Fitting a minibinder to a four-helix bundle

The surface this binder covers is a run of helices where aromatic and aliphatic side chains lie among charged ones, many of them arginines. It belongs to our target, a four-helix bundle protein from Sandaracinus amylolyticus, possibly one domain of a larger chain.

The target sequence: MSGNEGVLDVEVVAERAVARLGENAERLRTRSRWLADQVERAAGSLLLNLGEQRHNARGNRRLRLETAAGSASELRSALRFARLYRHLDAAVCEEIDRDLDRVLAMIWRMRRRCGA

The starting minibinder, 94 residues long: MSEIEEAKELTKELIELLKESDGNASKEERKEMFKLQKKIGKIAAKNRDSEEVEELEKEQFKALVKYYRKRLERGGGGDSEEEEEEEEEEEEEE

The predicted pose of the binder on its target:
């Protein structure tokens, strides 16, 4: 449960969150097509930028991390929206949100190490 | 006023609160935001086929994204400010 900060790689936690979004993608799309499109785009951006930052010089790495953080924040907004409008079950939204919260904490620490 | 018109007024109020708090809403303001969102959500659930409701949802979502992005920039990641959905407001969920 709680390894907390840095027990798992940020990509592993993000992939877990996106996998749970994927398991719920059809349900979400049936209830709100436009929101499902936003989620799909933000999830792809999150994983893409987390993968890319590993291969970049420090300056570009920071930019990739900032973009990933923005995507994770957008996903959290989408989950809050889906929960309150009942497009997805509250428990599912909270579980995914918890992983995204961890991702943001990890990104923030990684970003600080890139800049100074 | 009709449900849709009520949702318009509630959405306007919610968006103003999101914008003015600028990512730094107090606990009281966050409770008010949640109450507004739940009222709007009940109307939206009853009116899913309405293009007006869909547009209100998009406006709200845009404001929410901006709010939480600002909140992230102010505090960094790892925000655990819990949603308060116990007690009163859960009794209305069936």
């Amino acid at each position: 449960m709680s390894g907390n900060e840095g027990v798992l790689d940020v990509e592993v936690v993000a992939e877990r969150a996106v996998a749970r979004l994927g398991e719920n993608a059809e349900r979400l799309r049936t209830r709100s097509r436009w929101l499902a499109d936003q989620v799909e785009r933000a999830a792809g951006s999150l994983l893409l930028n987390l993968g890319e930052q590993r291969h970049n010089a420090r300056g570009n790495r920071r930019l990739r991390l900032e973009t990933a953080a923005g995507s994770a924040s957008e996903l959290r907004s989408a989950l809050r929206f889906a929960r309150l409008y009942r497009h997805l079950d509250a428990a599912v939204c909270e579980e995914i949100d918890r992983d995204l919260d961890r991702v943001l904490a990890m990104i923030w620490r990684m970003r600080r190490r890139c800049g100074a | 006023m009709s449900e849709i018109e009520e949702a318009k007024e509630l959405t306007k109020e919610l968006i103003e609160l999101l914008k003015e708090s600028d990512g730094n809403a107090s606990k009281e303001e966050r409770k008010e935001m949640f109450k507004l969102q739940k009222k709007i959500g009940k109307i939206a659930a009853k009116n899913r086929d309405s293009e007006e409701v869909e547009e209100l949802e998009k406006e709200q979502f845009k404001a929410l994204v901006k709010y939480y992005r600002k909140r992230l920039e102010r505090g960094g990641g790892g925000d655990s400010e819990e949603e308060e959905e116990e007690e009163e407001e859960e009794e209305e969920e069936e």

All structures and binding effects here come from computer prediction, not from experiments. Each design makes one swap in the incumbent, the best binder so far.

Binder Gly77 sits in a loop, just grazing target Leu104 and Ala105. Does G77L improve recognition of the target?

Result: No, predicted recognition is about the same, and the starting design remains the incumbent. The leucine rests against target Ala69 and Trp108, but the binder shifts and its Gln60 stops packing against target Tyr85. The gain and loss may cancel.

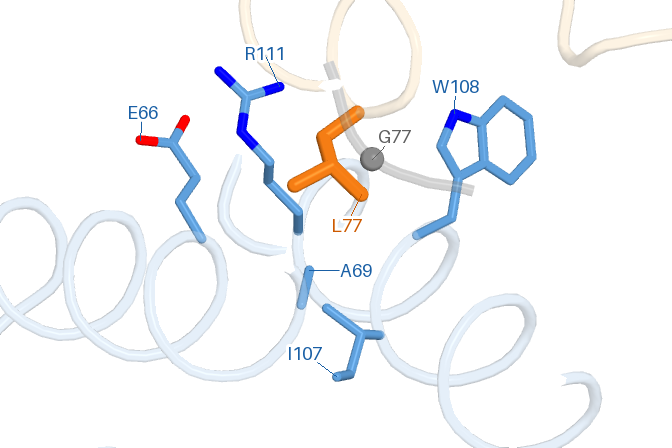
G77L near target Ala69, Trp108 and Arg111, with the old binder overlaid on the new pose, the old residue in gray, the new in orange and target residues in blue. Dashes in these pictures mark polar contacts in a single prediction; the description keeps to bonds found in a majority of the models.

Tyr68, in the binder's third helix, leans on target Arg80. What does Y68R do to complex formation?

Result: Complex formation is predicted to be favoured, and Y68R joins the incumbent. The arginine packs against target Ser77 and hydrogen bonds to it, while binder Gln37, Ala45 and Leu64 gain contacts. These gains seem to outweigh some lost packing elsewhere and the nearby positive charge of target Arg80.

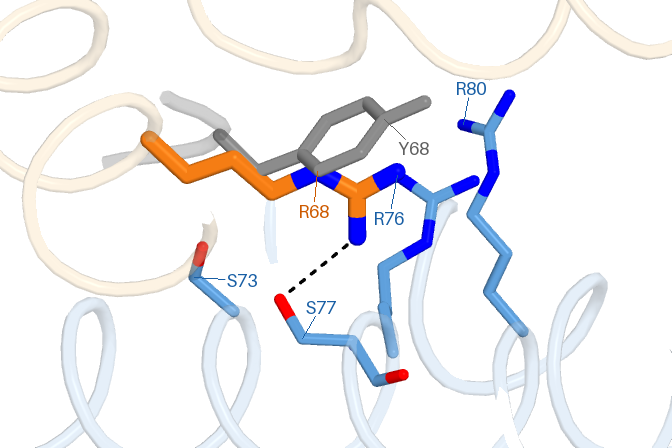
Y68R with target Ser73, Arg76, Ser77 and Arg80.

Glu84, in the binder's fourth helix, has no lasting contact with the target. Is E84A positive, negative or null for affinity?

Result: Most likely null, by the prediction, so the incumbent stays. Alanine makes no steady contact either, which suggests that trimming this side chain costs little in the current pose.

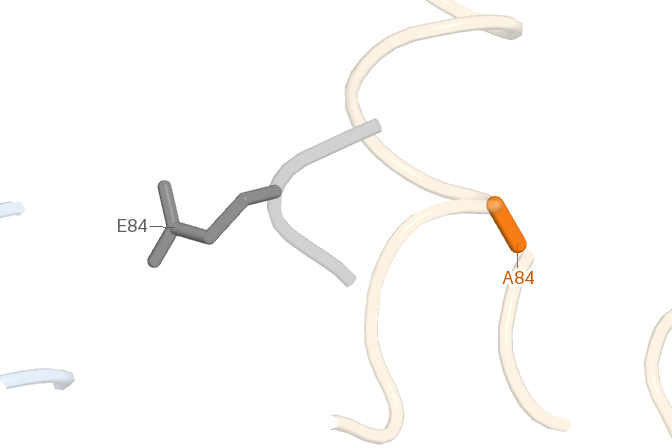
E84A, with the old binder overlaid on the new pose and no target residue near enough to draw.

One turn along, binder Glu88 also lacks a steady partner on the target. Is the E88K variant going to bind worse?

Result: No, it is predicted to bind better, and E88K is carried forward. Lysine finds no steady partner either, so direct contacts do not explain the gain. Elsewhere, binder Leu72 picks up target Leu104. A positive charge might ease repulsion within this glutamate-rich helix and help it settle.

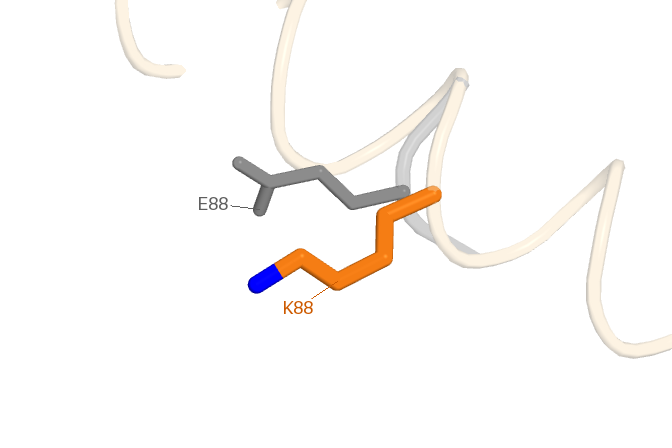
E88K, with no target residue near enough to draw.

Binder Glu83, in the same helix, forms a salt bridge with target Arg76 while sitting close to the like charge of target Asp97. Does E83Q improve recognition?

Result: No, predicted recognition worsens greatly, and Glu83 stays. Glutamine holds no steady contact, and binder Asp79 and Ser80 lose hydrogen bonds to target Asp101 and Asp97, respectively. Since glutamine is similar in size but neutral, the charge probably anchors this stretch of the binder.

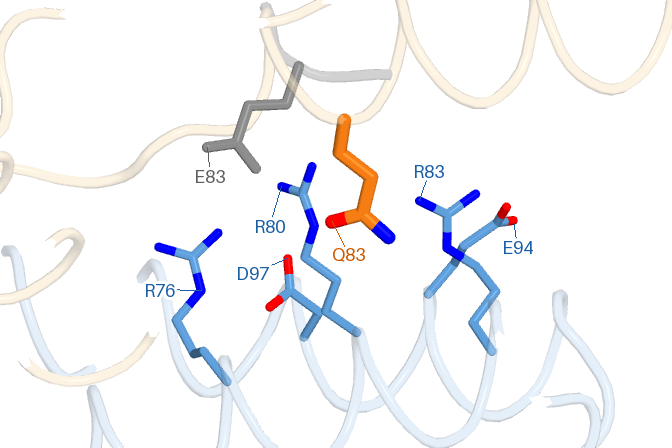
E83Q with target Arg76, Arg80 and Asp97.

Arg48, in a binder loop, hydrogen bonds to the backbone of target Tyr85 and Arg86, and lies against target Arg31 despite their matching charges. How does R48Y affect complex formation?

Result: Complex formation is predicted to be disfavoured, so the swap is dropped. Tyrosine still touches target Arg31 but makes neither backbone bond, and the distant binder Ser80 loses hydrogen bonds too. The cost may come from these losses together.

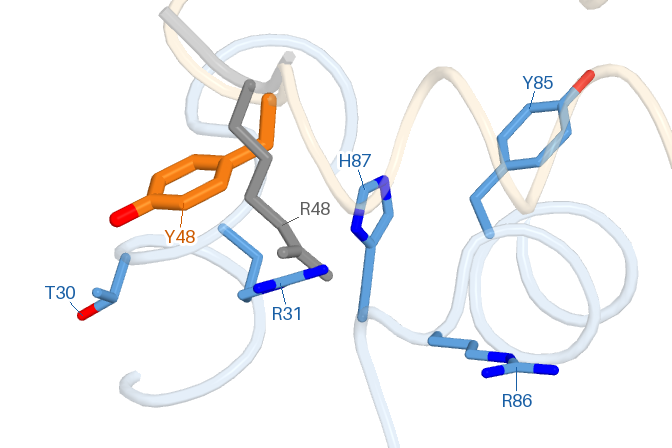
R48Y with target Arg31, Tyr85 and Arg86.

Ser80, at the start of the binder's fourth helix, hydrogen bonds to target Arg76, Asp97 and Asp101 and touches target Arg98. Is S80E positive, negative or null for affinity?

Result: Negative, the prediction suggests, and Ser80 stays. Glutamate only brushes target Asp101, which also loses its bonds to the backbone of binder Gly78 and Asp79. A small hydroxyl suits a site between two aspartates, whereas a longer, negative side chain is probably repelled.

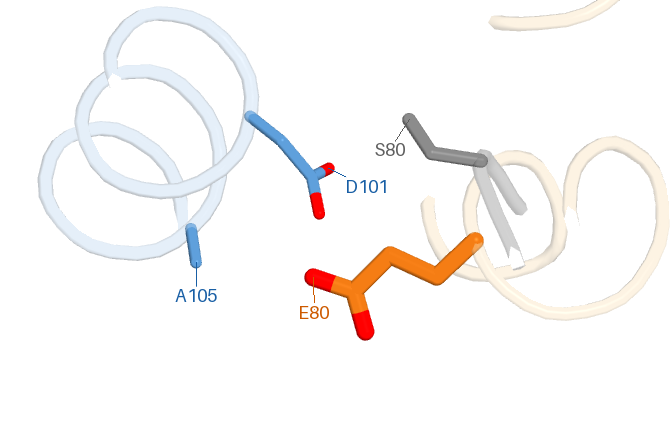
S80E with target Asp101 and Ala105, the old binder overlaid on the new pose.

Leu72, late in the binder's third helix, rests on target Ala69 and Leu104. Is the L72W variant going to bind worse?

Result: No, modelled binding is better, and this design becomes the incumbent. Tryptophan keeps both contacts and reaches target Ile107, Trp108 and Arg111. Its side chain hydrogen bonds to the backbone of target Leu104, and its own backbone to target Trp108. Next door, binder Glu73 gains a salt bridge to target Arg111. The broad indole ring appears to fill a mostly hydrophobic patch that leucine only partly covers.

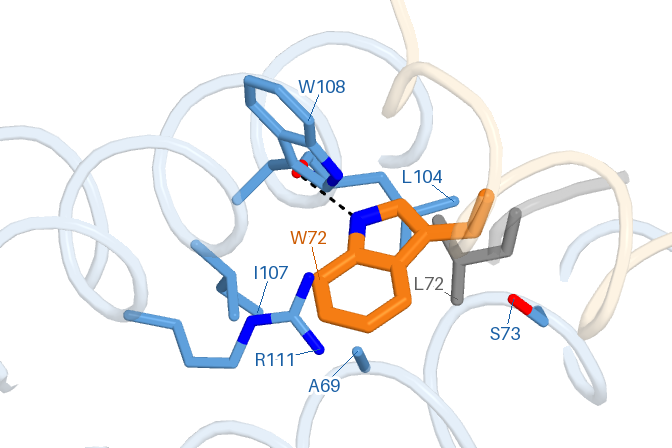
L72W with target Ala69, Leu104, Ile107, Trp108 and Arg111.

Glu87, in the binder's fourth helix, makes salt bridges to target Arg80 and Arg83. Does E87L improve recognition?

Result: Yes, predicted recognition improves, and E87L is kept. Leucine nestles against target Arg83 and Leu84, while binder Phe34 now meets target Arg80. Exposed salt bridges compete with water and often contribute little, so covering a leucine and the hydrocarbon stem of an arginine may be the better trade.

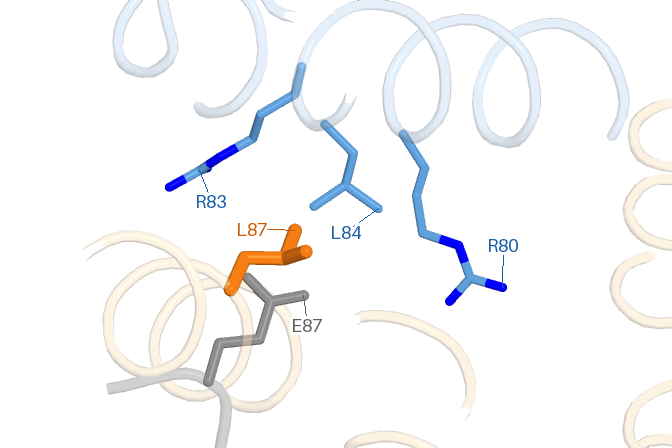
E87L with target Arg80, Arg83 and Leu84.

Arg69, in the binder's third helix, lies over target Gly70. What does R69K do to complex formation?

Result: It is predicted to leave complex formation essentially unaffected, and the incumbent stands. Lysine covers the same glycine, so either long, positive side chain seems adequate.

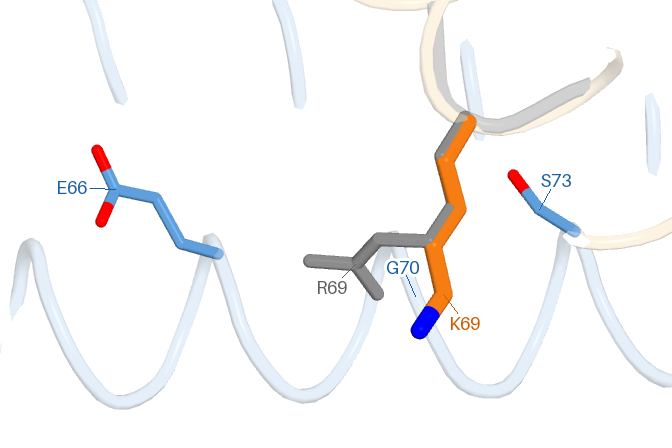
R69K with target Glu66, Gly70 and Ser73.

In the current incumbent, binder Glu84 forms a salt bridge with target Arg83 and touches the similarly charged target Glu94. Is E84K positive, negative or null for affinity?

Result: Strongly negative, as modelled, so Glu84 stays. Lysine holds no steady contact, even with target Glu94, and binder Phe34 and Gln37 lose interactions with target Arg80. Repulsion from target Arg83 is a plausible cause. The harmless E84A only removes the charge, and does so in a design where this position is not engaged.

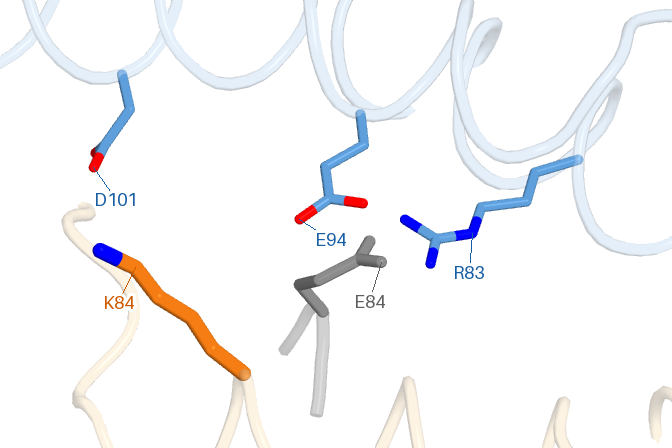
E84K with target Arg83, Glu94 and Asp101.

Val65, in the binder's third helix, sits against target Glu74. Is the V65I variant going to bind worse?

Result: No, it is expected to bind about equally, and valine stays. Isoleucine touches the same glutamate, and its extra carbon apparently finds nothing more to do.

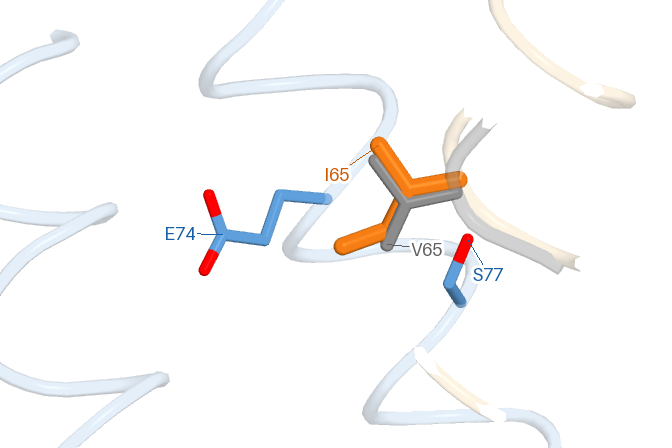
V65I with target Glu74 and Ser77.

Binder Lys88, introduced earlier, makes only glancing contact with target Arg83. Does K88A improve recognition?

Result: No, predicted recognition worsens, and the lysine is retained. Alanine grazes the same arginine, so direct contact again explains little. Binder Glu84, however, moves its salt bridge from target Arg83 to Arg98. With lysine ahead of both glutamate and alanine, its positive charge may help indirectly, through its acidic neighbours.

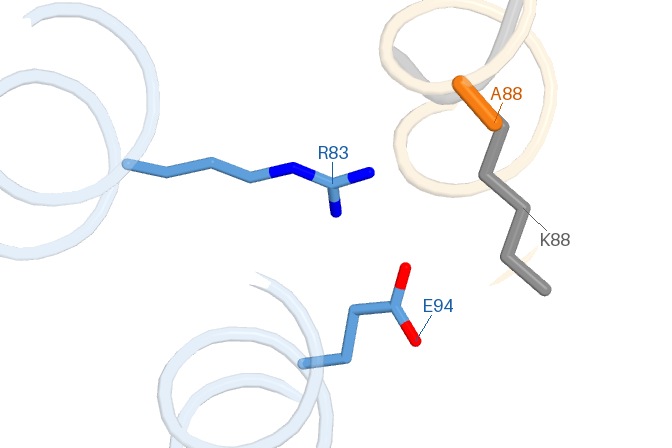
K88A with target Arg83 and Glu94.

Back in the loop, binder Arg48 now hydrogen bonds to the backbone of target Thr30 and Arg31. How does R48F affect complex formation?

Result: Little change is predicted, and arginine stays. Phenylalanine makes no lasting contact, so those backbone bonds look dispensable here. The earlier setback with tyrosine may reflect that incumbent's different loop contacts, or the accompanying losses at binder Ser80, more than a dislike of aromatic rings.

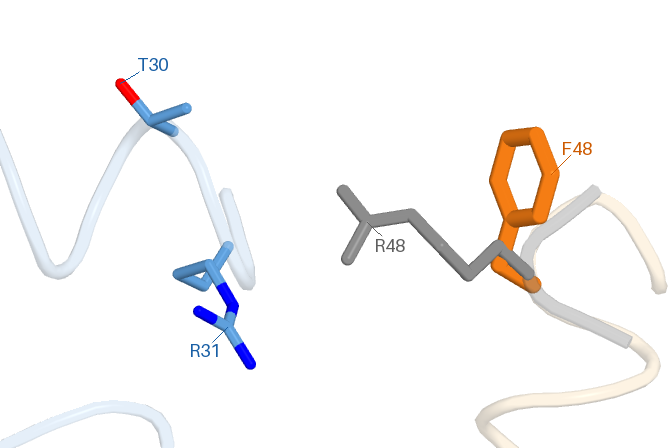
R48F with target Thr30 and Arg31.

Phe61, in the binder's third helix, is surrounded by target Trp34, Leu35, Gln38, Glu74, Ser77, Ala78 and Phe81. Is F61M positive, negative or null for affinity?

Result: Probably null for computed affinity, leaving the incumbent in place. Methionine touches less of the pocket but keeps target Trp34, Ser77, Ala78 and Phe81. A flexible hydrophobic side chain seems able to cover the part that matters.

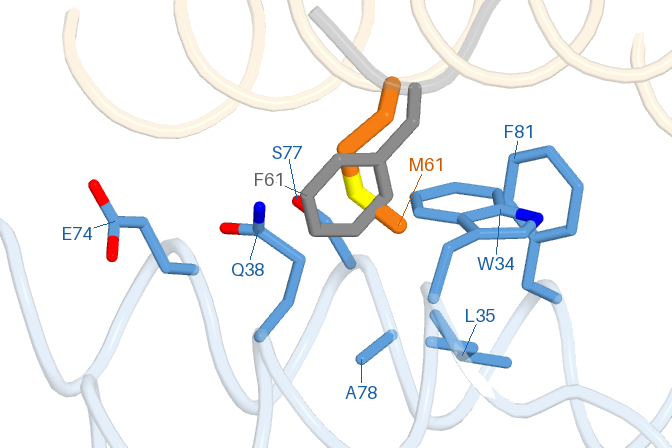
F61M with target Trp34, Leu35, Ser77, Ala78 and Phe81.

A turn earlier, binder Glu57 hydrogen bonds to target Trp34 and lies against the rings of target Trp34, Phe81 and Tyr85. Is the E57T variant going to bind worse?

Result: No, predicted binding is about equal, and the swap is not kept. Threonine loses the hydrogen bond but touches all three rings, suggesting that the bond adds little.

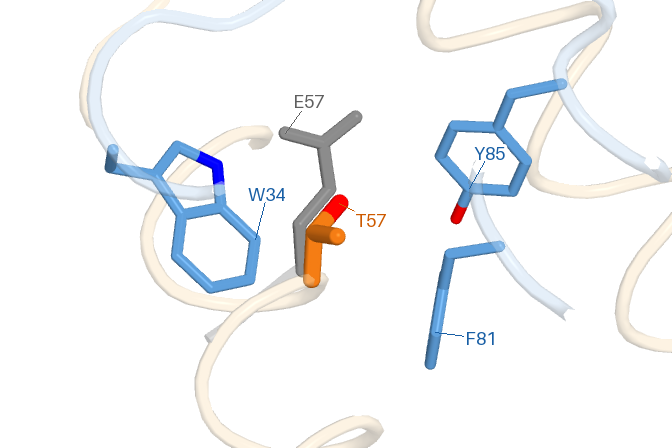
E57T with target Trp34, Phe81 and Tyr85.

Binder Glu57 therefore still has its hydrogen bond and aromatic neighbours. Does E57A improve recognition?

Result: No, modelled recognition is about the same, and the incumbent holds. Alanine keeps contact with target Trp34 and Phe81 but not Tyr85. Together with threonine, it implies that neither the charge nor the length of glutamate is essential here.

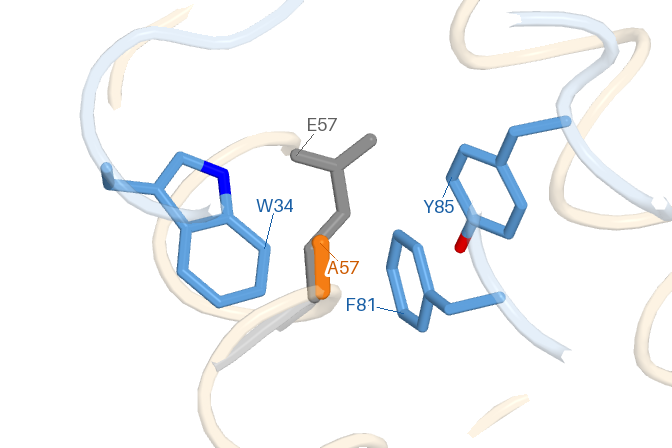
E57A with target Trp34, Phe81 and Tyr85.

Glu73, near the end of the binder's third helix, forms a salt bridge with target Arg111. What does E73Q do to complex formation?

Result: Complex formation is predicted to be largely unaffected, so Glu73 stays. Glutamine gives up the bridge and merely skims target Trp108. This charge pair seems optional, unlike the one at binder position 83, where the same chemical change is so costly.

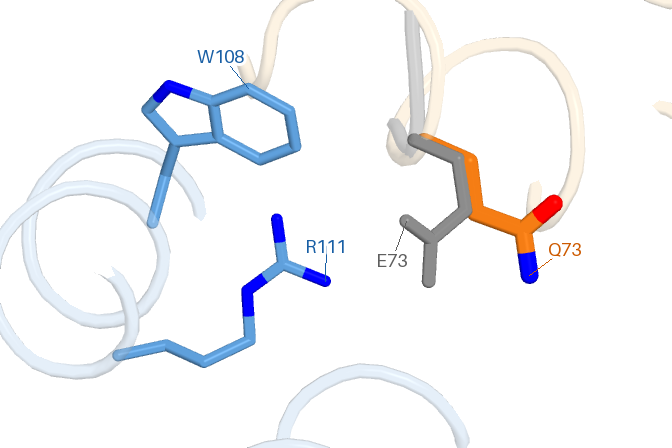
E73Q with target Trp108 and Arg111.

The best design overall carries Y68R, L72W, E87L and E88K. It is predicted to bind far better than the starting design, and its interface is modelled with confidence.

Its sequence: MSEIEEAKELTKELIELLKESDGNASKEERKEMFKLQKKIGKIAAKNRDSEEVEELEKEQFKALVKYRRKRWERGGGGDSEEEEEELKEEEEEE

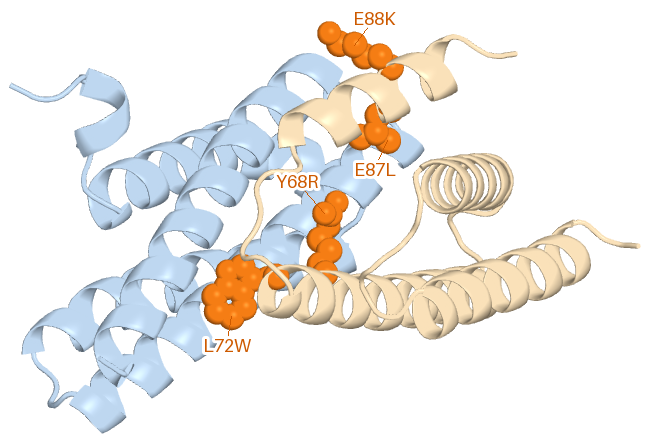
The whole final complex, with the target in pale blue, the binder in pale orange and the side chains changed by Y68R, L72W, E87L and E88K as orange spheres.

So what does this target want from a binder? Along the binder's third helix, the predictions favour hydrophobic side chains at two sites: phenylalanine or methionine at 61, against target Trp34 and Phe81, and tryptophan at 72, against target Leu104, Ile107 and Trp108. Between them, arginine is preferred to tyrosine at 68, beside target Ser77. Binder positions 57, 65, 69 and 73 tolerate the swaps tried.

Along the fourth helix, the predictions favour a small hydrogen-bonding serine at 80, facing target Asp101, and glutamates at 83 and 84, paired with target Arg76 and Arg83. They also prefer leucine at 87, against target Arg83 and Leu84, and lysine at 88, although it hardly meets the target. They argue against glutamate at binder position 80, neutralising 83 or 88, and reversing the charge at 84, and they show no benefit from an aromatic ring at 48.